# Reading a minibinder interface on xanthine phosphoribosyltransferase

An arginine projects from a helix of Campylobacterota xanthine phosphoribosyltransferase, next to a leucine and near a loop rich in hydrophobic side chains. A 72-residue minibinder met this site with its first and third helices. Every structure and every effect on binding described here came from computation, not experiment.

Target sequence: MVYYGYEQFVEDVKKLVRLTAEYNPDTIIAIARGGWTLGHAYASATDNRQLMSINSILYEGDQKGKQCKVFNIPELDKAKKVLLMDDIVDSGETMKEVLNHLKNKFPHIEFRIASIYYKKTAVIQPDYVLYKTDEWIEFFWEKDYLSD

Starting binder: NARLREDFELIKFQAEMLIERREDRGPEDPANRRRIEALERVRRGAEEQLAGEPDEEAYNEYFEIYRRIQRQ

Backbone model:
């Protein structure tokens, strides 16, 4: 397990802003929940008020294995270049389902994916990413706030 | 310049990632091989710059190569 702290996060947001500057997204979609902190920081750093989110739940769930539900898909009437943000692209199944729904509903919008971490084995790979990992990452914002 | 060194480290990582991704996909395809070769120039160029005094114009040239391939 690797801990990911606030000080590293501040520097990494700067790196992601520089890396994505030429793409210059007009709209940011944070994948709930893991992407909310990154999406907020990125939107704040770029002075972009077009920050939205999408919910995604990966069920363990029944005997067929994992399933993914995508909901709260925003209206994107004025969007042309969207950046989808999550903390990590792990299996990639959640991001793949989100991207498929968005491309089907908005075939004229450009979508790119940014995250802090990714796993090489993910079924979909981010366009912008800072680190490869094969370990569990504990992000500072995912602290167990109810424990001592 | 600390910022420029960070930027070279960043594009070096991006090049390494894209090389790996493309090698997994079909290194025998001639167009893909050419893209891998261009990314290798970016990686090696970034290494050379990090070993010496990094130059901003060199960074801009390597970034442009990376950017074009990233979109393909």

Each variant was built on, and compared with, the best design so far, called the working design.

## The target helix and the neighbouring loop

E6D/R67A was flagged as leaving predicted affinity about the same. Binder Glu6 had formed a salt bridge with target Arg18, whereas the shorter Asp6 only grazed target Lys15. Binder Ala67 still lay against target Glu22, without the arginine's salt bridge. Neither change was kept.

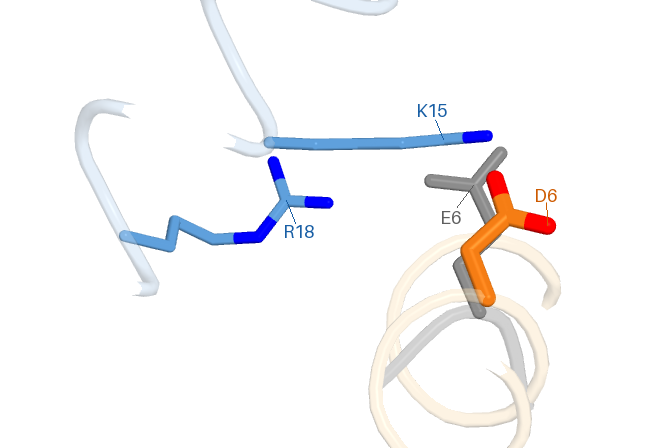
E6D near target Lys15 and Arg18, with the old side chain gray, the new one orange and target residues blue. Dashes in these pictures mark polar contacts in a single prediction; the text counts only contacts that most of the models share.

With Q14Y/E20W/D24E applied, predicted binding was greatly reduced. Binder Gln14 had hydrogen-bonded to the backbone of target Val129, and binder Glu20 had paired with target Lys120 and Lys132. Bulky aromatics may have suited these polar roles poorly, but the variant could not be placed reliably.

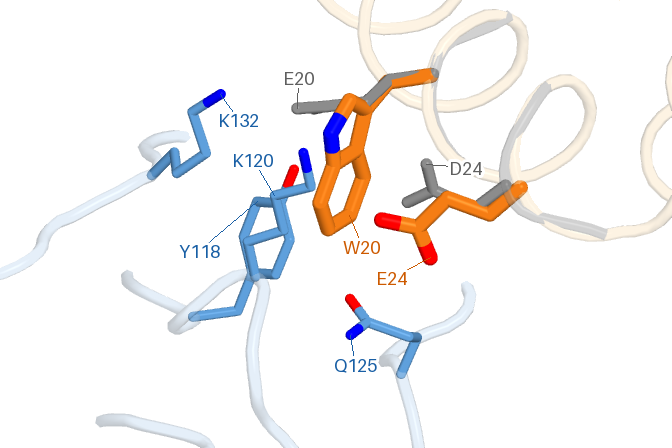
E20W and D24E laid onto the earlier pose, near target Tyr118, Lys120, Gln125 and Lys132.

Carrying Y66R/R71I, the binder was expected to bind less readily. The changes removed a ring that had rested on target Leu19 and a charge that had paired with target Glu22. Either could have mattered, and the new pose was uncertain.

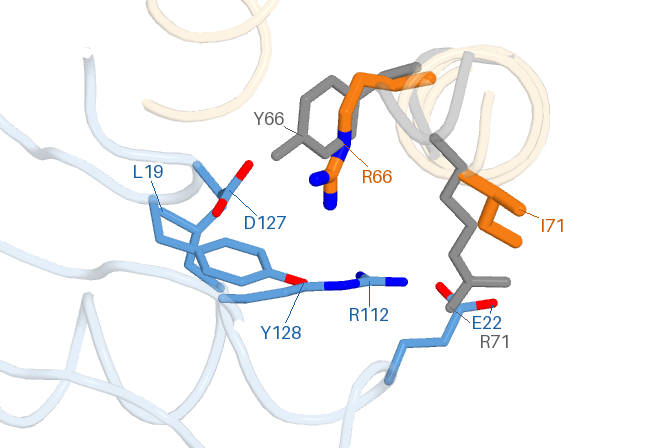
Y66R and R71I with target Leu19, Glu22, Arg112, Asp127 and Tyr128.

## The third helix and target Glu22

Variant F63Y/Q70M showed a gain in computed affinity and became the working design. Binder Phe63 had scarcely reached target Glu22, while Tyr63 packed against it and hydrogen-bonded to its backbone. Binder Met70 gave up glutamine's bond to the target Asp127 backbone, but lay against target Glu22 and Tyr128 and made a backbone hydrogen bond to target Arg112. The added hydroxyl, the flexible nonpolar chain or both may have helped.

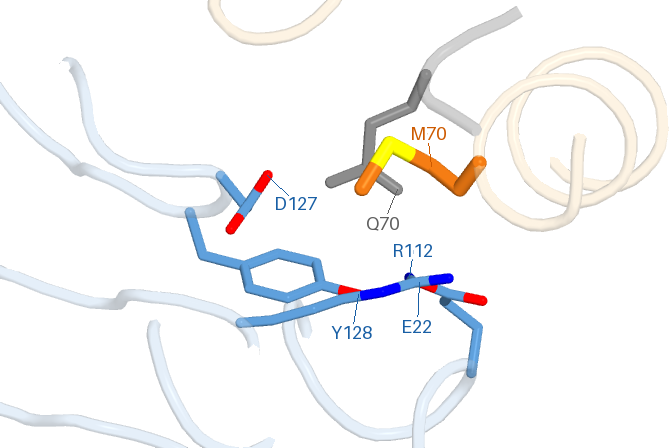
Q70M among target Glu22, Arg112, Asp127 and Tyr128.

For E6D/R21T/M70I, the prediction was much weaker binding, with no dependable pose. Binder Glu6 had paired with target Lys15 and Arg18, and binder Arg21 had hydrogen-bonded to target Gln125 and the Pro126 backbone. Short, branched threonine and isoleucine perhaps lacked the reach of arginine and methionine.

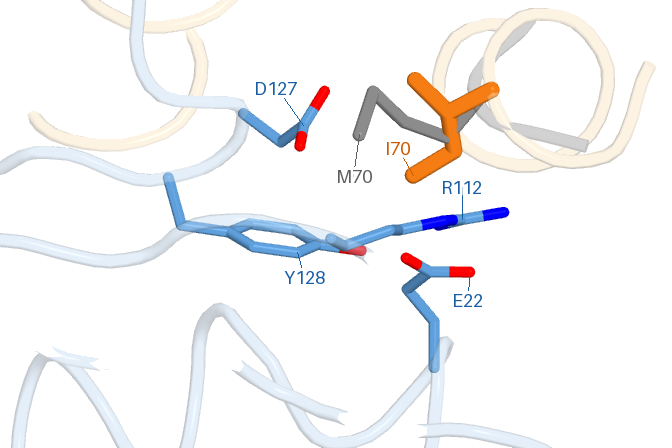
M70I with target Glu22, Arg112, Asp127 and Tyr128.

The computed estimate was that D7L/R67E weakened binding sharply. Leucine could not replace the salt bridge from binder Asp7 to target Arg18, and binder Glu67 put an acid where arginine had touched target Glu22. Lost attraction and added repulsion were plausible causes, though no trustworthy pose emerged.

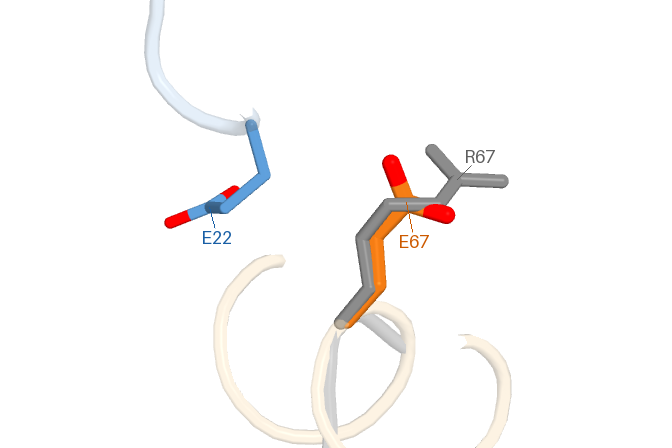
R67E beside target Glu22.

## Polar side chains around the interface

R21Y/R67K/R71K was flagged for a predicted loss of affinity. Binder Tyr21 still leaned on target Gln125 but lacked arginine's hydrogen bonds. Binder Lys67 stayed against target Glu22, while binder Lys71 lost the salt bridge and backbone bond to that residue. Preserving a charge did not guarantee preserving its contacts.

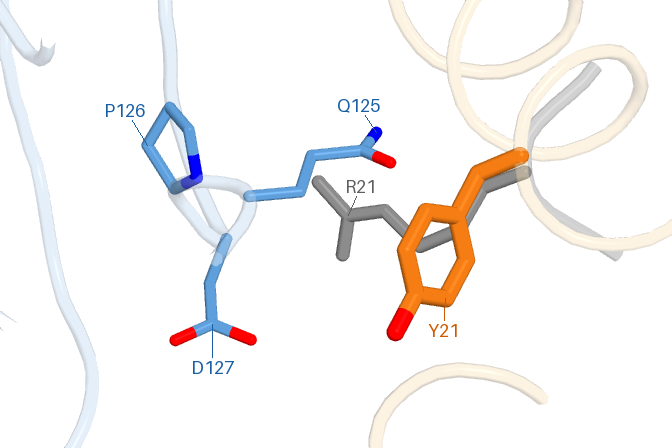
R21Y with target Gln125, Pro126 and Asp127.

With E20K/R71V applied, modelled binding was reduced. Reversing the charge at binder position 20 ended its pairing with target Lys120 and Lys132, as expected for a lysine facing lysines. Binder Val71 merely brushed target Glu22 and Arg112.

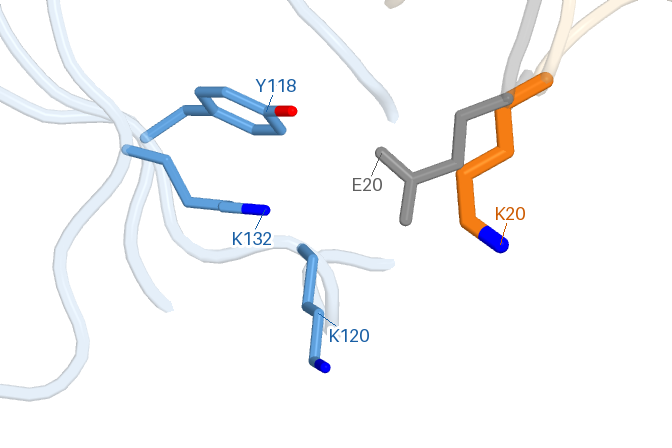
E20K near target Tyr118, Lys120 and Lys132.

Carrying Y59F, the binder was predicted to bind much as before, and the change was not kept. Neither ring at binder position 59 held a steady contact with the target, although hydrogen bonds shifted elsewhere.

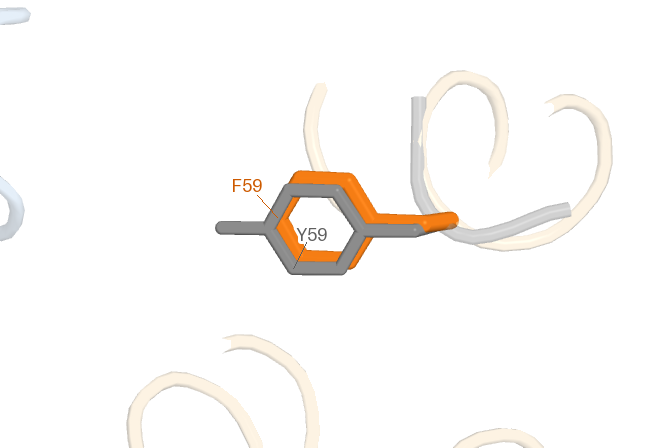
Y59F, with no target residue close enough to draw.

## Contacts at target Glu22 and Gln125

Variant R67A gave a large gain in computed affinity and became the working design. Binder Arg67 had by now been touching target Glu22 without a salt bridge, and alanine preserved that packing. Elsewhere, binder Leu10 gained contact with target Leu19 and Leu130, and binder Asp7 with target Arg18, although binder Glu20 lost its pairing with target Lys132. Trimming an unpaired arginine may have let the helices settle better. In the earlier E6D/R67A variant, the same trim had cost a salt bridge.

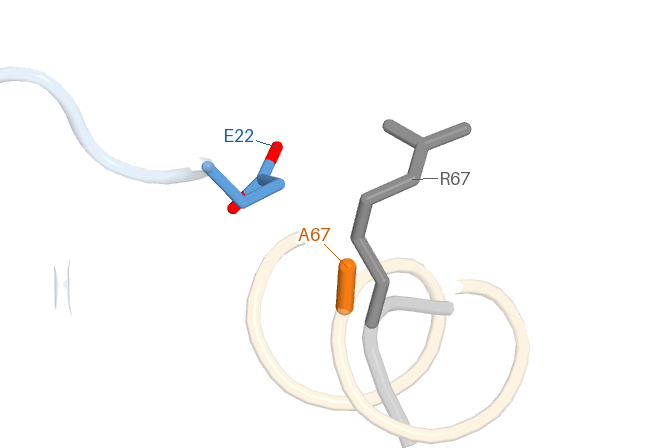
R67A beside target Glu22.

For E20I/R71D, the prediction was far weaker binding. Binder Ile20 lost hold of target Lys120. Binder Asp71 traded pairing with target Glu22 for pairing with target Arg112, but also sat near target Glu110, whose like charge may have offset the new attraction.

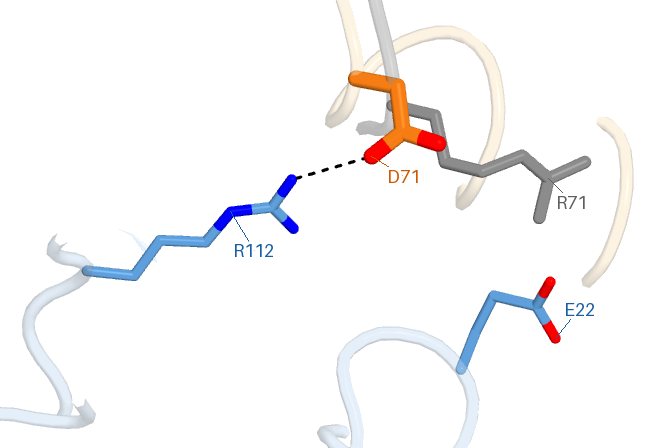
R71D with target Glu22 and Arg112.

The computed estimate was that R21W weakened binding greatly. Tryptophan still packed against target Gln125 but lost the hydrogen bonds to it and to the target Pro126 backbone. Because this change came alone, it suggested that this part of the loop favored a long hydrogen-bond donor over aromatic bulk.

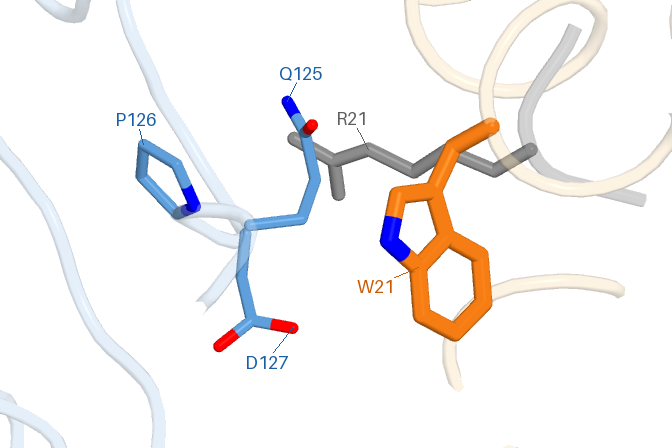
R21W with target Gln125, Pro126 and Asp127.

## Target Lys15, Arg18 and the hydrophobic surface

E6D/P27G/R71Q was flagged for a predicted affinity gain and became the working design. Binder Asp6 rested on target Lys15 as glutamate had, and binder loop position 27 made no lasting target contact before or after. Binder Gln71 gave up the salt bridge to target Glu22. These contacts did not explain the gain, and no single change could be credited.

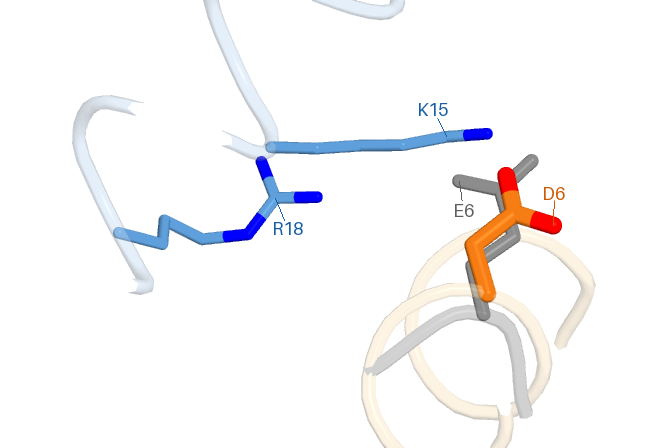
E6D near target Lys15 and Arg18.

With Y59F applied to this new working design, predicted binding was greatly reduced. Binder position 59 again had no stable target contact, yet binder Leu10 lost target Leu130, and binder Tyr63 lost target Leu19 and its bond to the target Ala21 backbone. The effect seemed indirect and dependent on the surrounding sequence, since the same change had earlier been neutral.

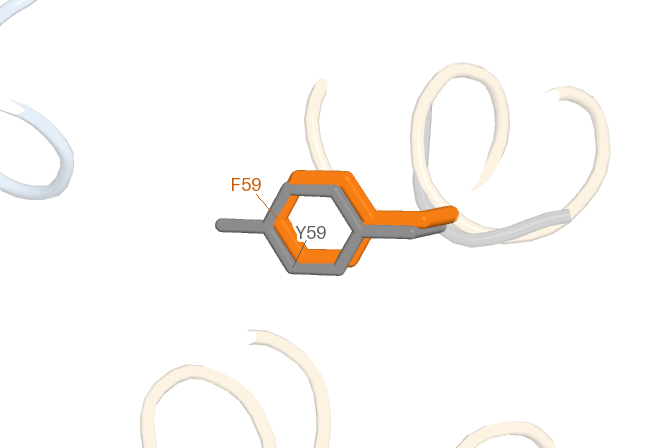
Y59F, with no target residue within drawing distance.

Carrying F13E/Y59F, the binder was expected to bind less readily. Binder Phe13 had covered target Val129, Leu130 and Tyr131, a largely nonpolar patch where glutamate found no steady partner. Binder Phe59 now touched target Arg18, while binder Arg3 and Asp7 stopped packing there. The cost of each change could not be separated.

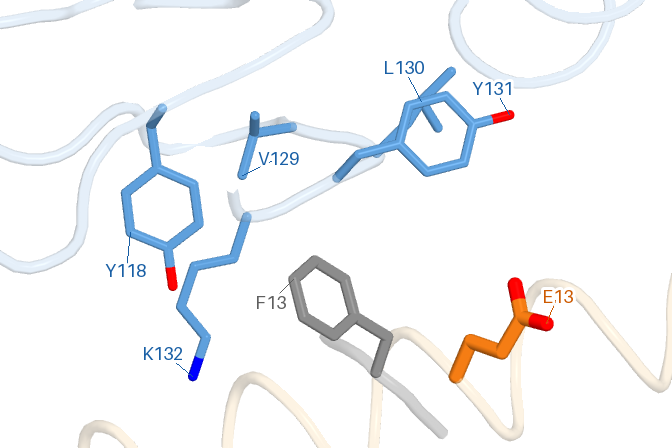
F13E with target Tyr118, Val129, Leu130, Tyr131 and Lys132.

Variant D7E showed a large loss in computed affinity, despite keeping the packing and salt bridge with target Arg18. Binder Arg3 lost that arginine, binder Tyr63 lost target Leu19, and binder Gln14 moved its hydrogen bond from the backbone of target Val129 to that of Asp127. The extra methylene may have nudged the binder out of position.

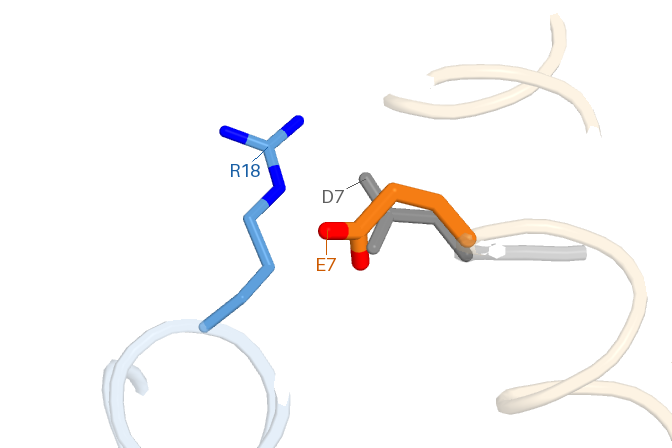
D7E beside target Arg18.

For Y66K/M70K, the prediction was much weaker binding, and the complex could not be modelled with confidence. Binder Tyr66 had covered target Leu19, and binder Met70 had lain against target Glu22 and Tyr128. Charged lysines were probably costly to bury in their place.

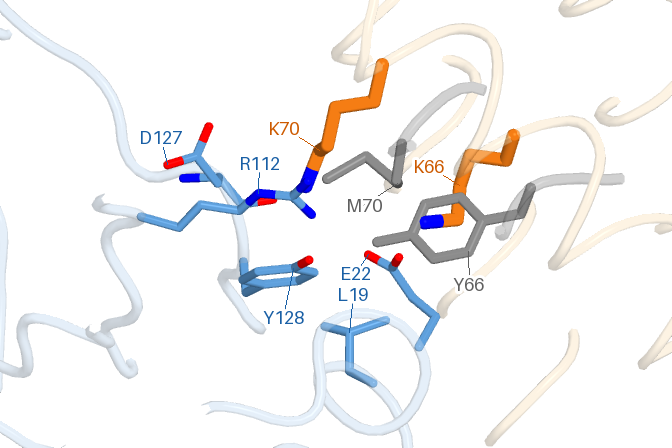
M70K and Y66K with target Leu19, Glu22, Arg112, Asp127 and Tyr128.

The computed estimate was that Y59F/Y62L weakened binding. Neither binder position engaged the target steadily before or after, but binder Arg3 lost target Arg18 and binder Leu10 lost target Leu130. The tyrosines may have supported the interface indirectly.

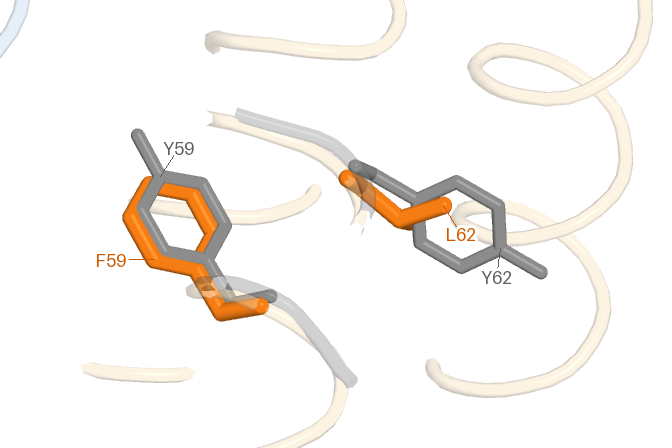
Y59F and Y62L, with no target residue near enough to show.

## The whole interface

The best design carried E6D/P27G/F63Y/R67A/Q70M/R71Q. It was predicted to bind far better than the starting binder, with a confidently modelled interface.

Final binder: NARLRDDFELIKFQAEMLIERREDRGGEDPANRRRIEALERVRRGAEEQLAGEPDEEAYNEYYEIYARIMQQ

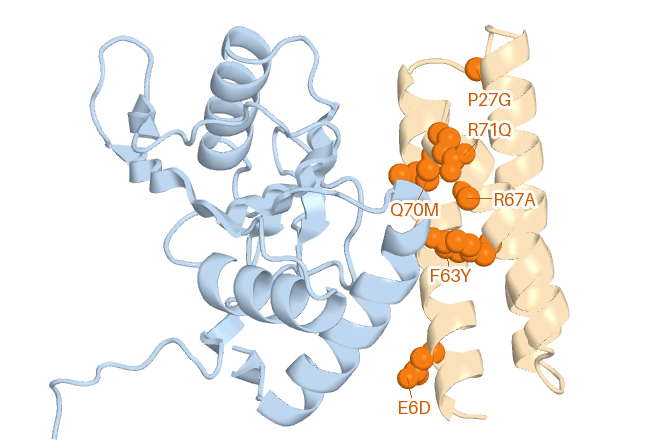
The final complex, with the target pale blue, the binder pale orange and side chains that differ from the start as orange spheres.

On the binder's first helix, the predictions favored nonpolar Leu10, Phe13 and Met17 against target Leu19, Tyr118 and the stretch from Val129 to Tyr131. Polar binder residues framed them: a short acid, Asp7, at target Arg18; Gln14 at the target Val129 backbone; Glu20 at target Lys120; and a long donor, Arg21, at the target Pro126 backbone.

On the third helix, they favored Tyr63 hydrogen-bonding to the target helix backbone, Tyr66 over target Leu19, a small Ala67 beside target Glu22, and Met70 against target Tyr128. A salt bridge from binder position 71 was dispensable.

The predictions argued most directly against lengthening binder Asp7, replacing Arg21 with an aromatic ring, or removing the Tyr59 hydroxyl from the final design. Combined changes also cautioned against losing the acid at binder position 20 or placing charges on the nonpolar contacts.